# Designing a nanobody against an archaeal transcription elongation factor

The target is a transcription elongation factor, or possibly one domain of it, from unclassified Candidatus Bathyarchaeota.

Target sequence: MGRRRRKVVKIVKKKLPVFFLCPRCGKNAVRVIMNKKLGRASVICGFCNLSASFEISPTMAPVDAYCLFVDNYYGMGGHEEVAAREG

Starting nanobody, numbered sequentially rather than by an antibody scheme: QVQLQESGGGLVQAGGSLRLSCAASGTTSSNYEMGWYRQAPGKEREFVAAIFNRGSTSYADSVKGRFTISRDNAKNTVYLQMNSLKPEDTAVYYCAVLEFGDDSYESHVYWGQGTQVTVSS

Here is the predicted structure of the unmutated complex.
């Protein structure tokens, strides 16, 4: 019974998930959920559950909200004196 | 179907405190955010505070340091402790639940009926 090796189903296309690198756990598991009607984005790591939400403008893309997420992470508990490292 | 019931609104003098409660029933996602939005007369609804089901919080700049969002896991209830209230905090306060799907780029939002907060000078 070798009917078909792969099934291609005609489906209604959705946007494919885009995952970003988590600044805490390092997994490619961060997703951005944009709610343009509310003017907010929710950003969640599916692996370690690091999460935050942010005000967004109508022109922001998911990557922009991800950048806020990374900045927020380093501002919350990862803040450091860059001068000490002279980097 | 998520249903939300707000309580705790009322009239308070400037500088006073109120505690809002929002009890949620019927949540079906393990991945959601509960929060508070407010709408003053003639203004658009604006974000106040949110808490993820795992405890992360977010606040509008106008309420940071004065308002605290918290949750009671046993009652599926979130609270908004509002201290140092100002006349500009006067609004109808709405509880919201934002549920997230695995493949969704949008959240599903459920709204409460609202509770009035009035701060007199």
């Amino acid at each position: 019974m070798g009917r078909r090796r792969r099934k291609v189903v005609k489906i209604v296309k959705k946007k494919l998930p885009v995952f970003f690198l988590c600044p805490r756990c390092g997994k490619n598991a961060v997703r951005v959920i944009m709610n343009k009607k509310l003017g907010r984005a929710s950003v969640i790591c599916g692996f370690c559950n690091l999460s935050a939400s942010f005000e967004i403008s109508p022109t922001m893309a998911p990557v922009d909200a991800y950048c806020l997420f990374v900045d927020n992470y380093y501002g919350m508990g990862g803040h450091e004196e860059v001068a000490a490292r002279e980097g | 179907q998520v249903q939300l019931q707000e309580s705790g609104g009322g009239l308070v003098q400037a500088g006073g405190s109120l505690r809002l409660s929002c009890a949620a029933s019927g949540t079906t996602s393990s991945n959601y955010e509960m929060g508070w939005y407010r709408q003053a007369p003639g203004k658009e609804r604006e974000f106040v505070a949110a808490i993820f089901n795992r405890g992360s919080t977010s606040y509008a700049d106008s309420v940071k340091g004065r308002f605290t969002i918290s949750r009671d896991n046993a009652k599926n209830t979130v609270y908004l402790q509002m201290n140092s209230l100002k006349p500009e905090d006067t609004a109808v306060y709405y509880c919201a639940v934002l549920e997230f799907g695995d493949d969704s780029y949008e959240s599903h939002v459920y709204w409460g009926q609202g509770t009035q907060v009035t701060v007199s000078s």

All structures and binding outcomes here are computational predictions, and none has been measured.

## Variant 1

Q: The starting nanobody is the first template, meaning the best design so far. What happens on changing arginine 54 to histidine in CDR2 and phenylalanine 100 to isoleucine in CDR3?

A: Predicted affinity is about the same, so the template stays. His54 packs against and hydrogen-bonds to target Asn49, as arginine does. The smaller Ile100 keeps target Ile33 but gives up target Ser42 and Ile44, suggesting that the ring's extra reach is dispensable.

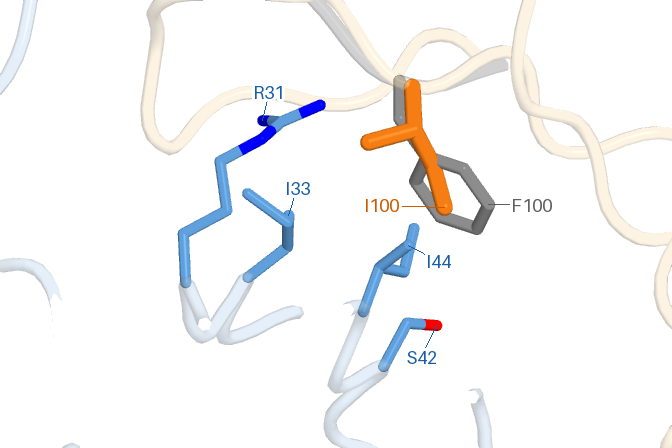
Phenylalanine 100 to isoleucine beside target Arg31, Ile33, Ser42 and Ile44, with the old side chain gray, the new one orange and target residues blue. In every panel, a dashed line is a polar contact in that particular model; the discussion ignores those that don't recur across predictions.

## Variant 2

Q: What about phenylalanine 52 to leucine in CDR2, with histidine 108 to aspartate in CDR3?

A: Predicted affinity increases, and this becomes the template. Leu52 still covers target Ser51, Ala52 and Ser53 but releases target Ser42 and Ile44. Neither residue at 108 makes a steady contact. Binder Glu33 trades its hydrogen bond to target Ser42 for a salt bridge with target Arg40. A less bulky CDR2 may settle more easily, though neither replacement is tested alone.

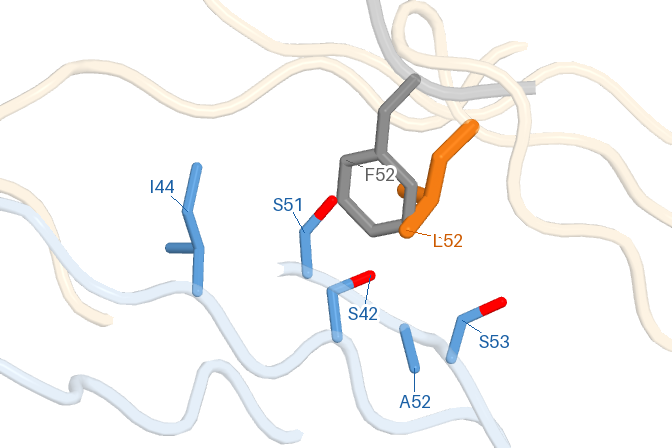
Phenylalanine 52 to leucine beside target Ser42, Ile44, Ser51, Ala52 and Ser53.

## Variant 3

Q: How does the binder respond to glutamate 33 to tyrosine in CDR1 and serine 104 to tryptophan in CDR3?

A: Predicted affinity is far lower, and no reliable binding arrangement emerges. In the template, Glu33 pairs with target Arg40 and hydrogen-bonds to target Ser53, while Ser104's backbone bonds to target Arg31. Large rings may crowd these polar spots, and tyrosine cannot supply the charge.

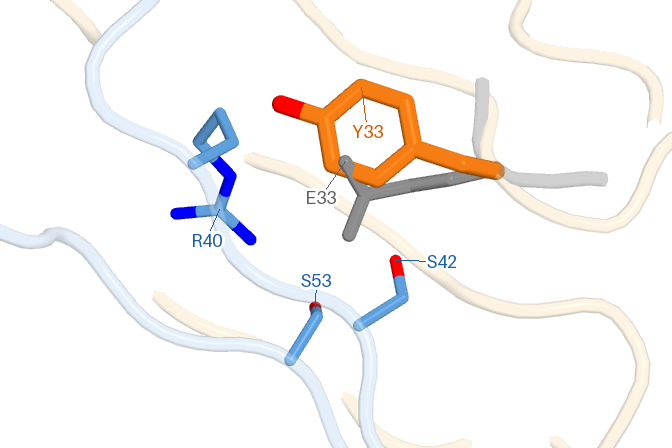
Glutamate 33 to tyrosine, laid onto the template's pose, near target Arg40, Ser42 and Ser53.

## Variant 4

Q: What follows from arginine 54 to threonine in CDR2 and phenylalanine 100 to glutamine in CDR3?

A: The pair is predicted to strengthen binding and is carried forward. Arg54 only grazes target Ser51, whereas the short Thr54 hydrogen-bonds to it and packs against both it and target Asn49. Gln100 keeps target Ile33 but leaves target Ser42. The binder shifts, bringing its Tyr32 onto target Ile33, Ser42 and Ile44. This new packing may outweigh the loss of Glu33's salt bridge.

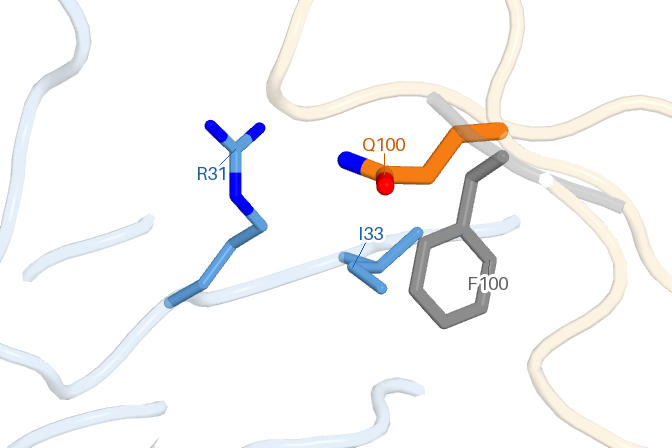
Phenylalanine 100 to glutamine near target Arg31 and Ile33, with the old binder laid onto the new pose.

## Variant 5

Q: What do glutamate 106 to proline and aspartate 108 to proline do in CDR3?

A: Predicted affinity decreases sharply, with no dependable model of the complex. Glu106 only brushes target Ile33, Met34 and Lys36, and Asp108 target Asn35, so lost side-chain contacts explain little. Proline restricts the backbone and lacks an amide hydrogen, so the pair may distort the loop.

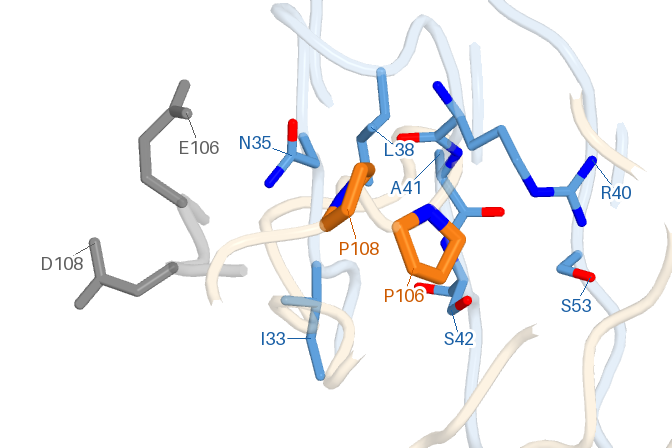
Prolines at 106 and 108, laid onto the template's pose, near target Ile33, Asn35, Leu38 and Arg40.

## Variant 6

Q: Within CDR2, what comes of asparagine 53 to serine and serine 58 to aspartate?

A: Predicted affinity is higher, making this the new template. Asp58 turns a hydrogen bond with target Arg40 into a salt bridge and packs against target Ser53. Binder Ser56 also gains a hydrogen bond to target Ser51. Position 53 merely loses a faint touch on target Ile44, so the charge pair is the likelier cause, though it is not isolated.

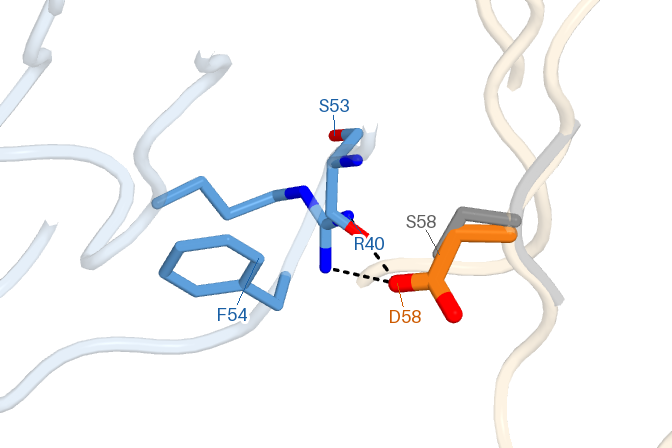
Serine 58 to aspartate beside target Arg40, Ser53 and Phe54.

## Variant 7

Q: How does CDR3 fare with glutamine 100 to phenylalanine and tyrosine 105 to asparagine?

A: Predicted affinity decreases. Phe100 reaches target Ser42 and Ile44 but lacks the hydrogen bond that Gln100 makes to target Arg31, and the binder shifts so that its Tyr32 loses its packing. Asn105 retains the backbone bond to target Met34 but leaves target Val18, Val32 and Pro62, a nonpolar patch that probably suits a ring better.

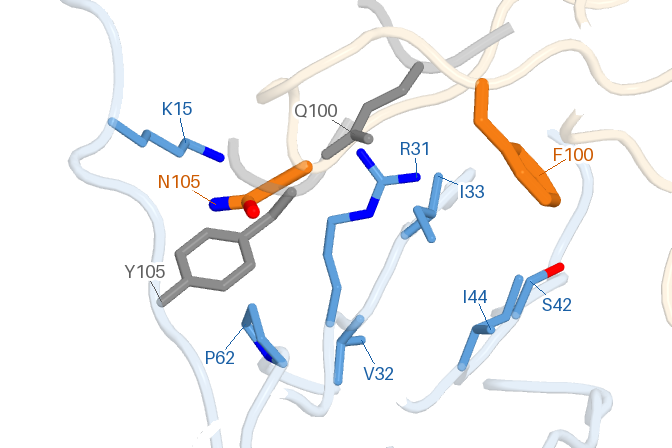
Tyrosine 105 to asparagine and glutamine 100 to phenylalanine near target Arg31, Val32, Ile33, Ile44 and Pro62.

## Variant 8

Q: Suppose the replacements are glutamate 33 to phenylalanine in CDR1 and serine 56 to alanine in CDR2?

A: They are predicted to weaken binding greatly. Phe33 rests against target Arg40 but cannot reproduce glutamate's hydrogen bonds to target Ser42 and Ser53. Ala56 still touches target Ser51 but has no hydroxyl to bond with its side chain and backbone. This serine-rich surface appears to need polar partners.

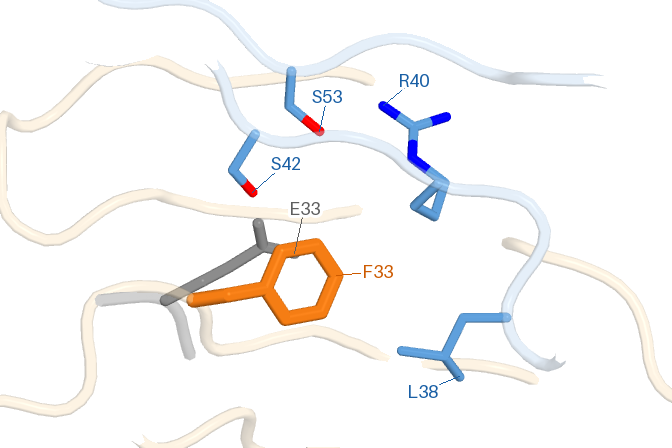
Glutamate 33 to phenylalanine near target Leu38, Arg40, Ser42 and Ser53.

## Variant 9

Q: What is the effect of threonine 54 to glutamate in CDR2 and aspartate 103 to asparagine in CDR3?

A: Predicted affinity is lower. Glu54 keeps target Asn49 but loses both packing and a hydrogen bond at target Ser51. The neutral Asn103 still touches target Lys15 but cannot form aspartate's salt bridge with it. Either loss could be responsible.

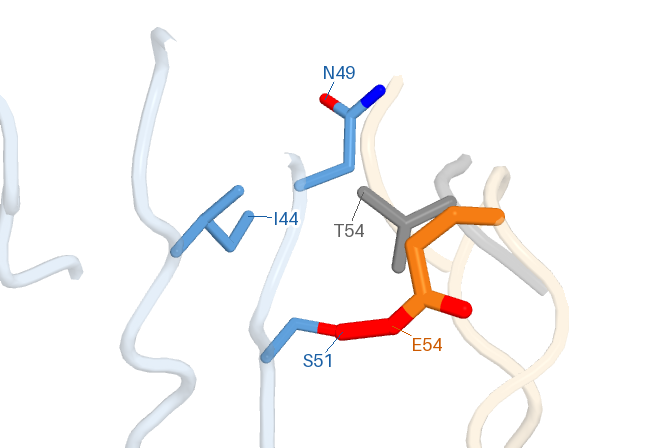
Threonine 54 to glutamate near target Ile44, Asn49 and Ser51.

## Variant 10

Q: Where do aspartate 58 to glutamine in CDR2 and tyrosine 105 to tryptophan in CDR3 lead?

A: Predicted affinity decreases. Gln58 hydrogen-bonds to target Arg40 and the backbone of target Phe54, while the salt bridge to Arg40 passes to binder Glu33. Trp105 keeps tyrosine's contacts and adds target Phe20, but binder Tyr32 leaves target Ile44. The additions apparently do not make up for the losses.

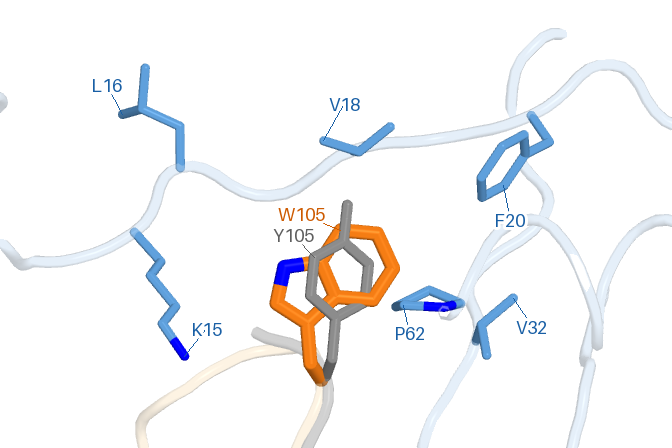
Tyrosine 105 to tryptophan near target Val18, Phe20, Val32 and Pro62.

## Variant 11

Q: What if CDR3 receives serine 104 to aspartate and serine 107 to aspartate?

A: Predicted affinity falls steeply. Position 104 loses only light contact with target Leu16, Pro17 and Val32. Ser107, however, hydrogen-bonds to target Asn35 and the backbone of target Met34, which Asp107 merely skims. Binder Tyr105 also leaves target Val18 and Val32, suggesting that the small serine helps seat the loop.

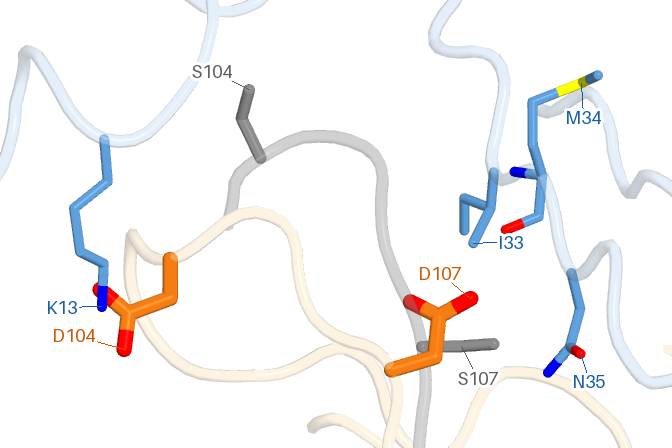
Aspartates at 104 and 107 near target Lys13, Ile33, Met34 and Asn35, with the old binder laid onto the new pose.

## Variant 12

Q: How do leucine 52 to phenylalanine and threonine 54 to tyrosine affect CDR2?

A: Predicted affinity is much lower. Phe52 regains target Ser42 and Ile44, but Tyr54 keeps only target Asn49, losing threonine's hold on target Ser51. Binder Ser56 also loses its bond to that serine's backbone. Two rings may keep the loop from lying close to the target strand.

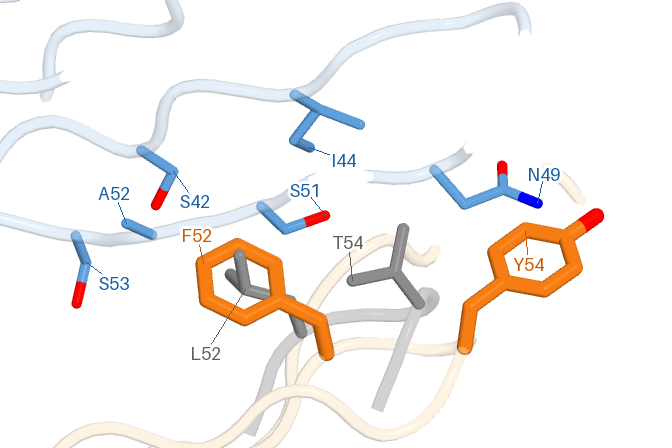
Leucine 52 to phenylalanine and threonine 54 to tyrosine near target Ser42, Ile44, Asn49, Ser51 and Ser53.

## Variant 13

Q: And leucine 52 to phenylalanine in CDR2 with glutamine 100 to glutamate in CDR3?

A: This pairing is predicted to weaken binding substantially. Glu100 converts the hydrogen bond with target Arg31 into a salt bridge, and Phe52 trades target Ser53 for Ile44. But binder Asp58 loses its salt bridge, and binder Thr54 and Ser56 loosen their grip on target Ser51. The ring may again be unsettling CDR2.

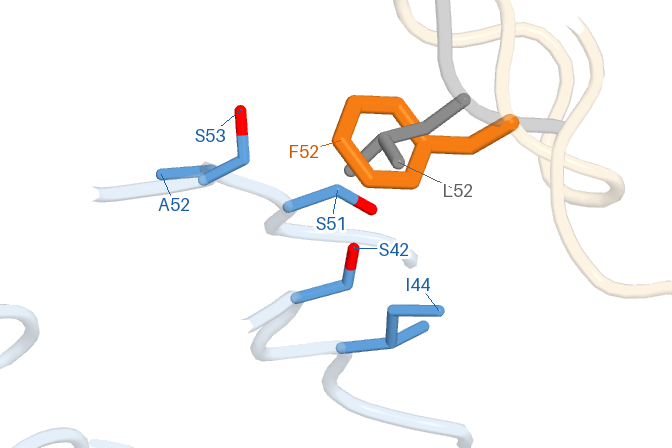
Leucine 52 to phenylalanine beside target Ser42, Ile44, Ser51, Ala52 and Ser53.

## Variant 14

Q: What results from aspartate 103 to arginine and serine 107 to aspartate in CDR3?

A: Predicted affinity decreases markedly. Arg103 gives up the salt bridge with target Lys15 and lies against target Lys14, where like charges should repel. Asp107 holds no steady contact, forfeiting serine's bonds to target Met34 and Asn35. Both plausibly contribute.

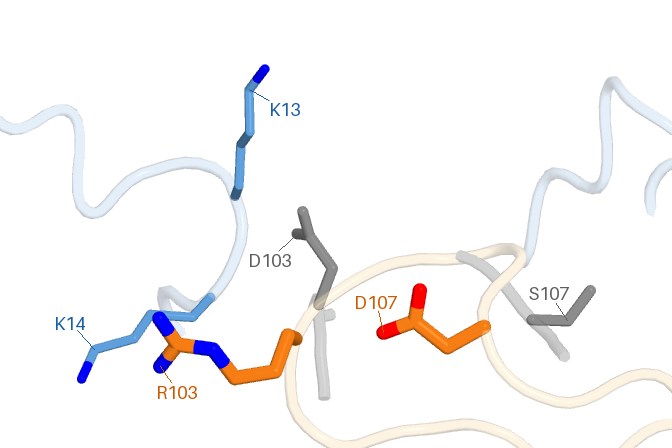
Serine 107 to aspartate and aspartate 103 to arginine, with target Lys13 and Lys14 drawn and the old binder laid onto the new pose.

## Variant 15

Q: What happens with leucine 52 to aspartate in CDR2 and valine 109 to alanine in CDR3?

A: Predicted affinity is far lower, and the binder cannot be placed with confidence. In the template, Leu52 covers target Ser51, Ala52 and Ser53, and Val109 meets target Leu38. Burying a charge at the first site is probably costly, and alanine offers less nonpolar surface at the second.

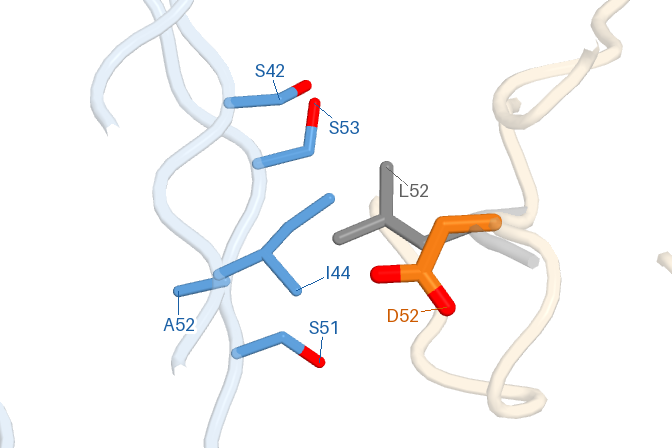
Leucine 52 to aspartate, laid onto the template's pose, near target Ser42, Ile44, Ser51, Ala52 and Ser53.

## Variant 16

Q: How about threonine 54 to leucine in CDR2 and serine 107 to tyrosine in CDR3?

A: Binding is predicted to weaken severely, leaving no trustworthy placement. Leucine lacks the hydroxyl that Thr54 offers target Ser51. Tyrosine may be too large for the spot where Ser107 bonds to target Met34 and Asn35.

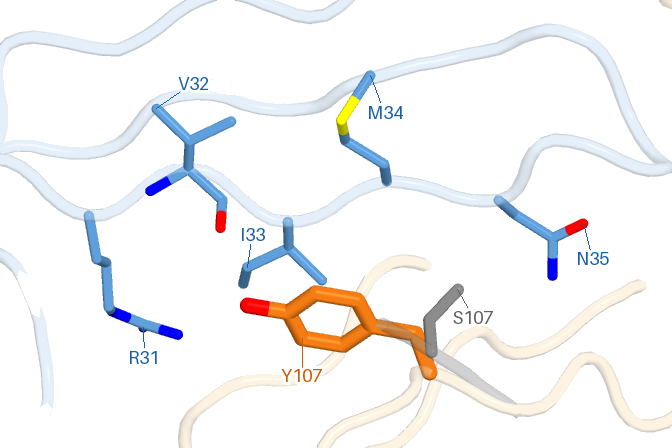
Serine 107 to tyrosine, laid onto the template's pose, beside target Arg31 through Asn35.

## Variant 17

Q: What do aspartate 58 to threonine in CDR2 and glutamine 100 to isoleucine in CDR3 bring?

A: Predicted affinity is lower. Thr58 hydrogen-bonds to target Ser53 but surrenders the salt bridge with target Arg40. Ile100 still packs against target Ile33 but cannot bond to target Arg31. Losing polar links to both arginines is a likely explanation.

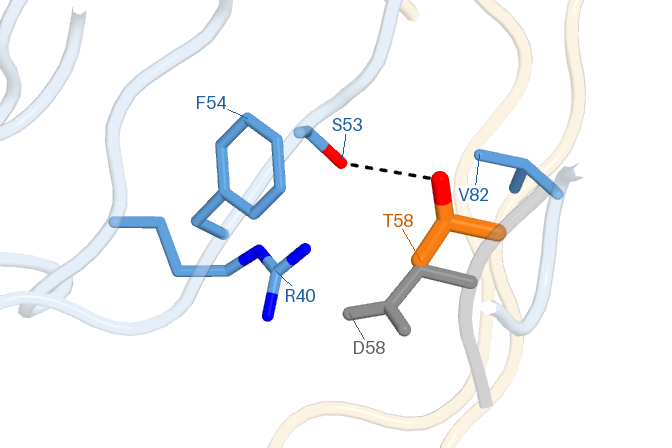
Aspartate 58 to threonine near target Arg40, Ser53, Phe54 and Val82.

## Variant 18

Q: What is the outcome of serine 56 to glycine in CDR2 and valine 109 to isoleucine in CDR3?

A: Predicted affinity decreases greatly. Ile109 meets target Leu38 just as valine does. Gly56, though, loses both hydrogen bonds to target Ser51 and scarcely reaches it, and the neighboring binder residues Leu52 and Thr54 shed packing. The missing hydroxyl is the stronger suspect, as it is also absent in variant 8.

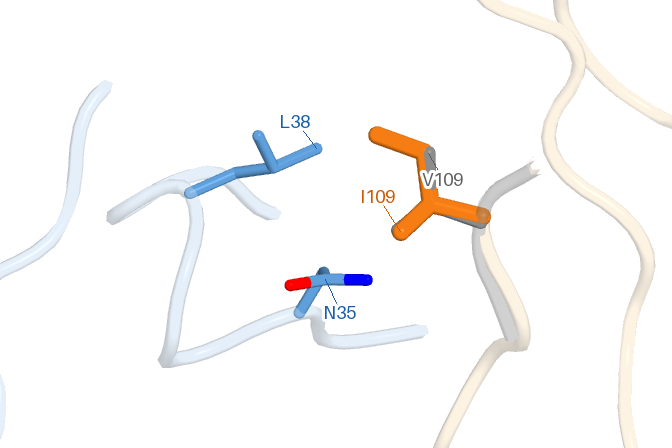
Valine 109 to isoleucine near target Asn35 and Leu38.

## What this target wants from a binder

The best design is variant 6, with a confidently modelled interface and far higher predicted affinity than the start. It carries Leu52, Ser53, Thr54, Asp58, Gln100 and Asp108.

Final sequence: QVQLQESGGGLVQAGGSLRLSCAASGTTSSNYEMGWYRQAPGKEREFVAAILSTGSTDYADSVKGRFTISRDNAKNTVYLQMNSLKPEDTAVYYCAVLEQGDDSYESDVYWGQGTQVTVSS

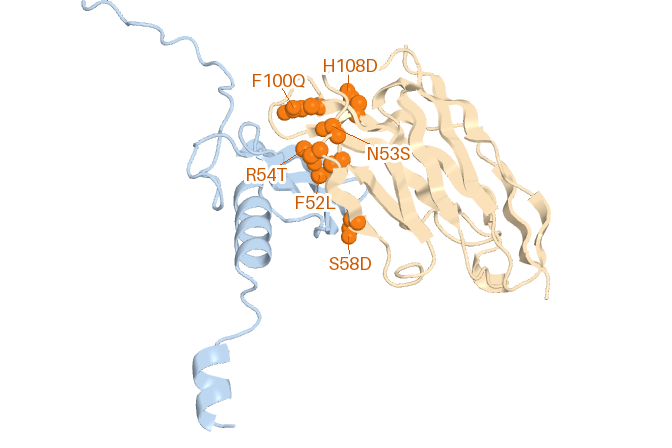
The final complex, with the target pale blue, the binder pale orange and side chains that differ from the start as orange spheres.

Since replacements come in pairs, preferences at single positions remain inferences. In CDR2, the predictions favor a mid-sized nonpolar residue at 52 over target Ser51 to Ser53, small hydroxyl residues at 54 and 56 for target Ser51, and aspartate at 58 for target Arg40. In CDR1, they favor keeping Tyr32 against target Ile33, Ser42 and Ile44, and Glu33 bonded to target Ser42 and Ser53.

In CDR3, they favor glutamine at 100 for target Arg31 and Ile33, an acid at 103 for target Lys15, tyrosine at 105 on target Val18, Val32 and Pro62, and serine at 107 for target Met34 and Asn35. Binder Leu98 and Val109 join framework Tyr37 and Trp111 around target Leu38, while framework Phe47 rests on target Arg40.

The predictions disfavor rings at 33, 52 and 54, a charge at 52, loss of the hydroxyl at 56, a positive charge at 103, bulk or charge at 107, and prolines at 106 and 108. An added contact is of little use if the loops lose their existing fit to make it.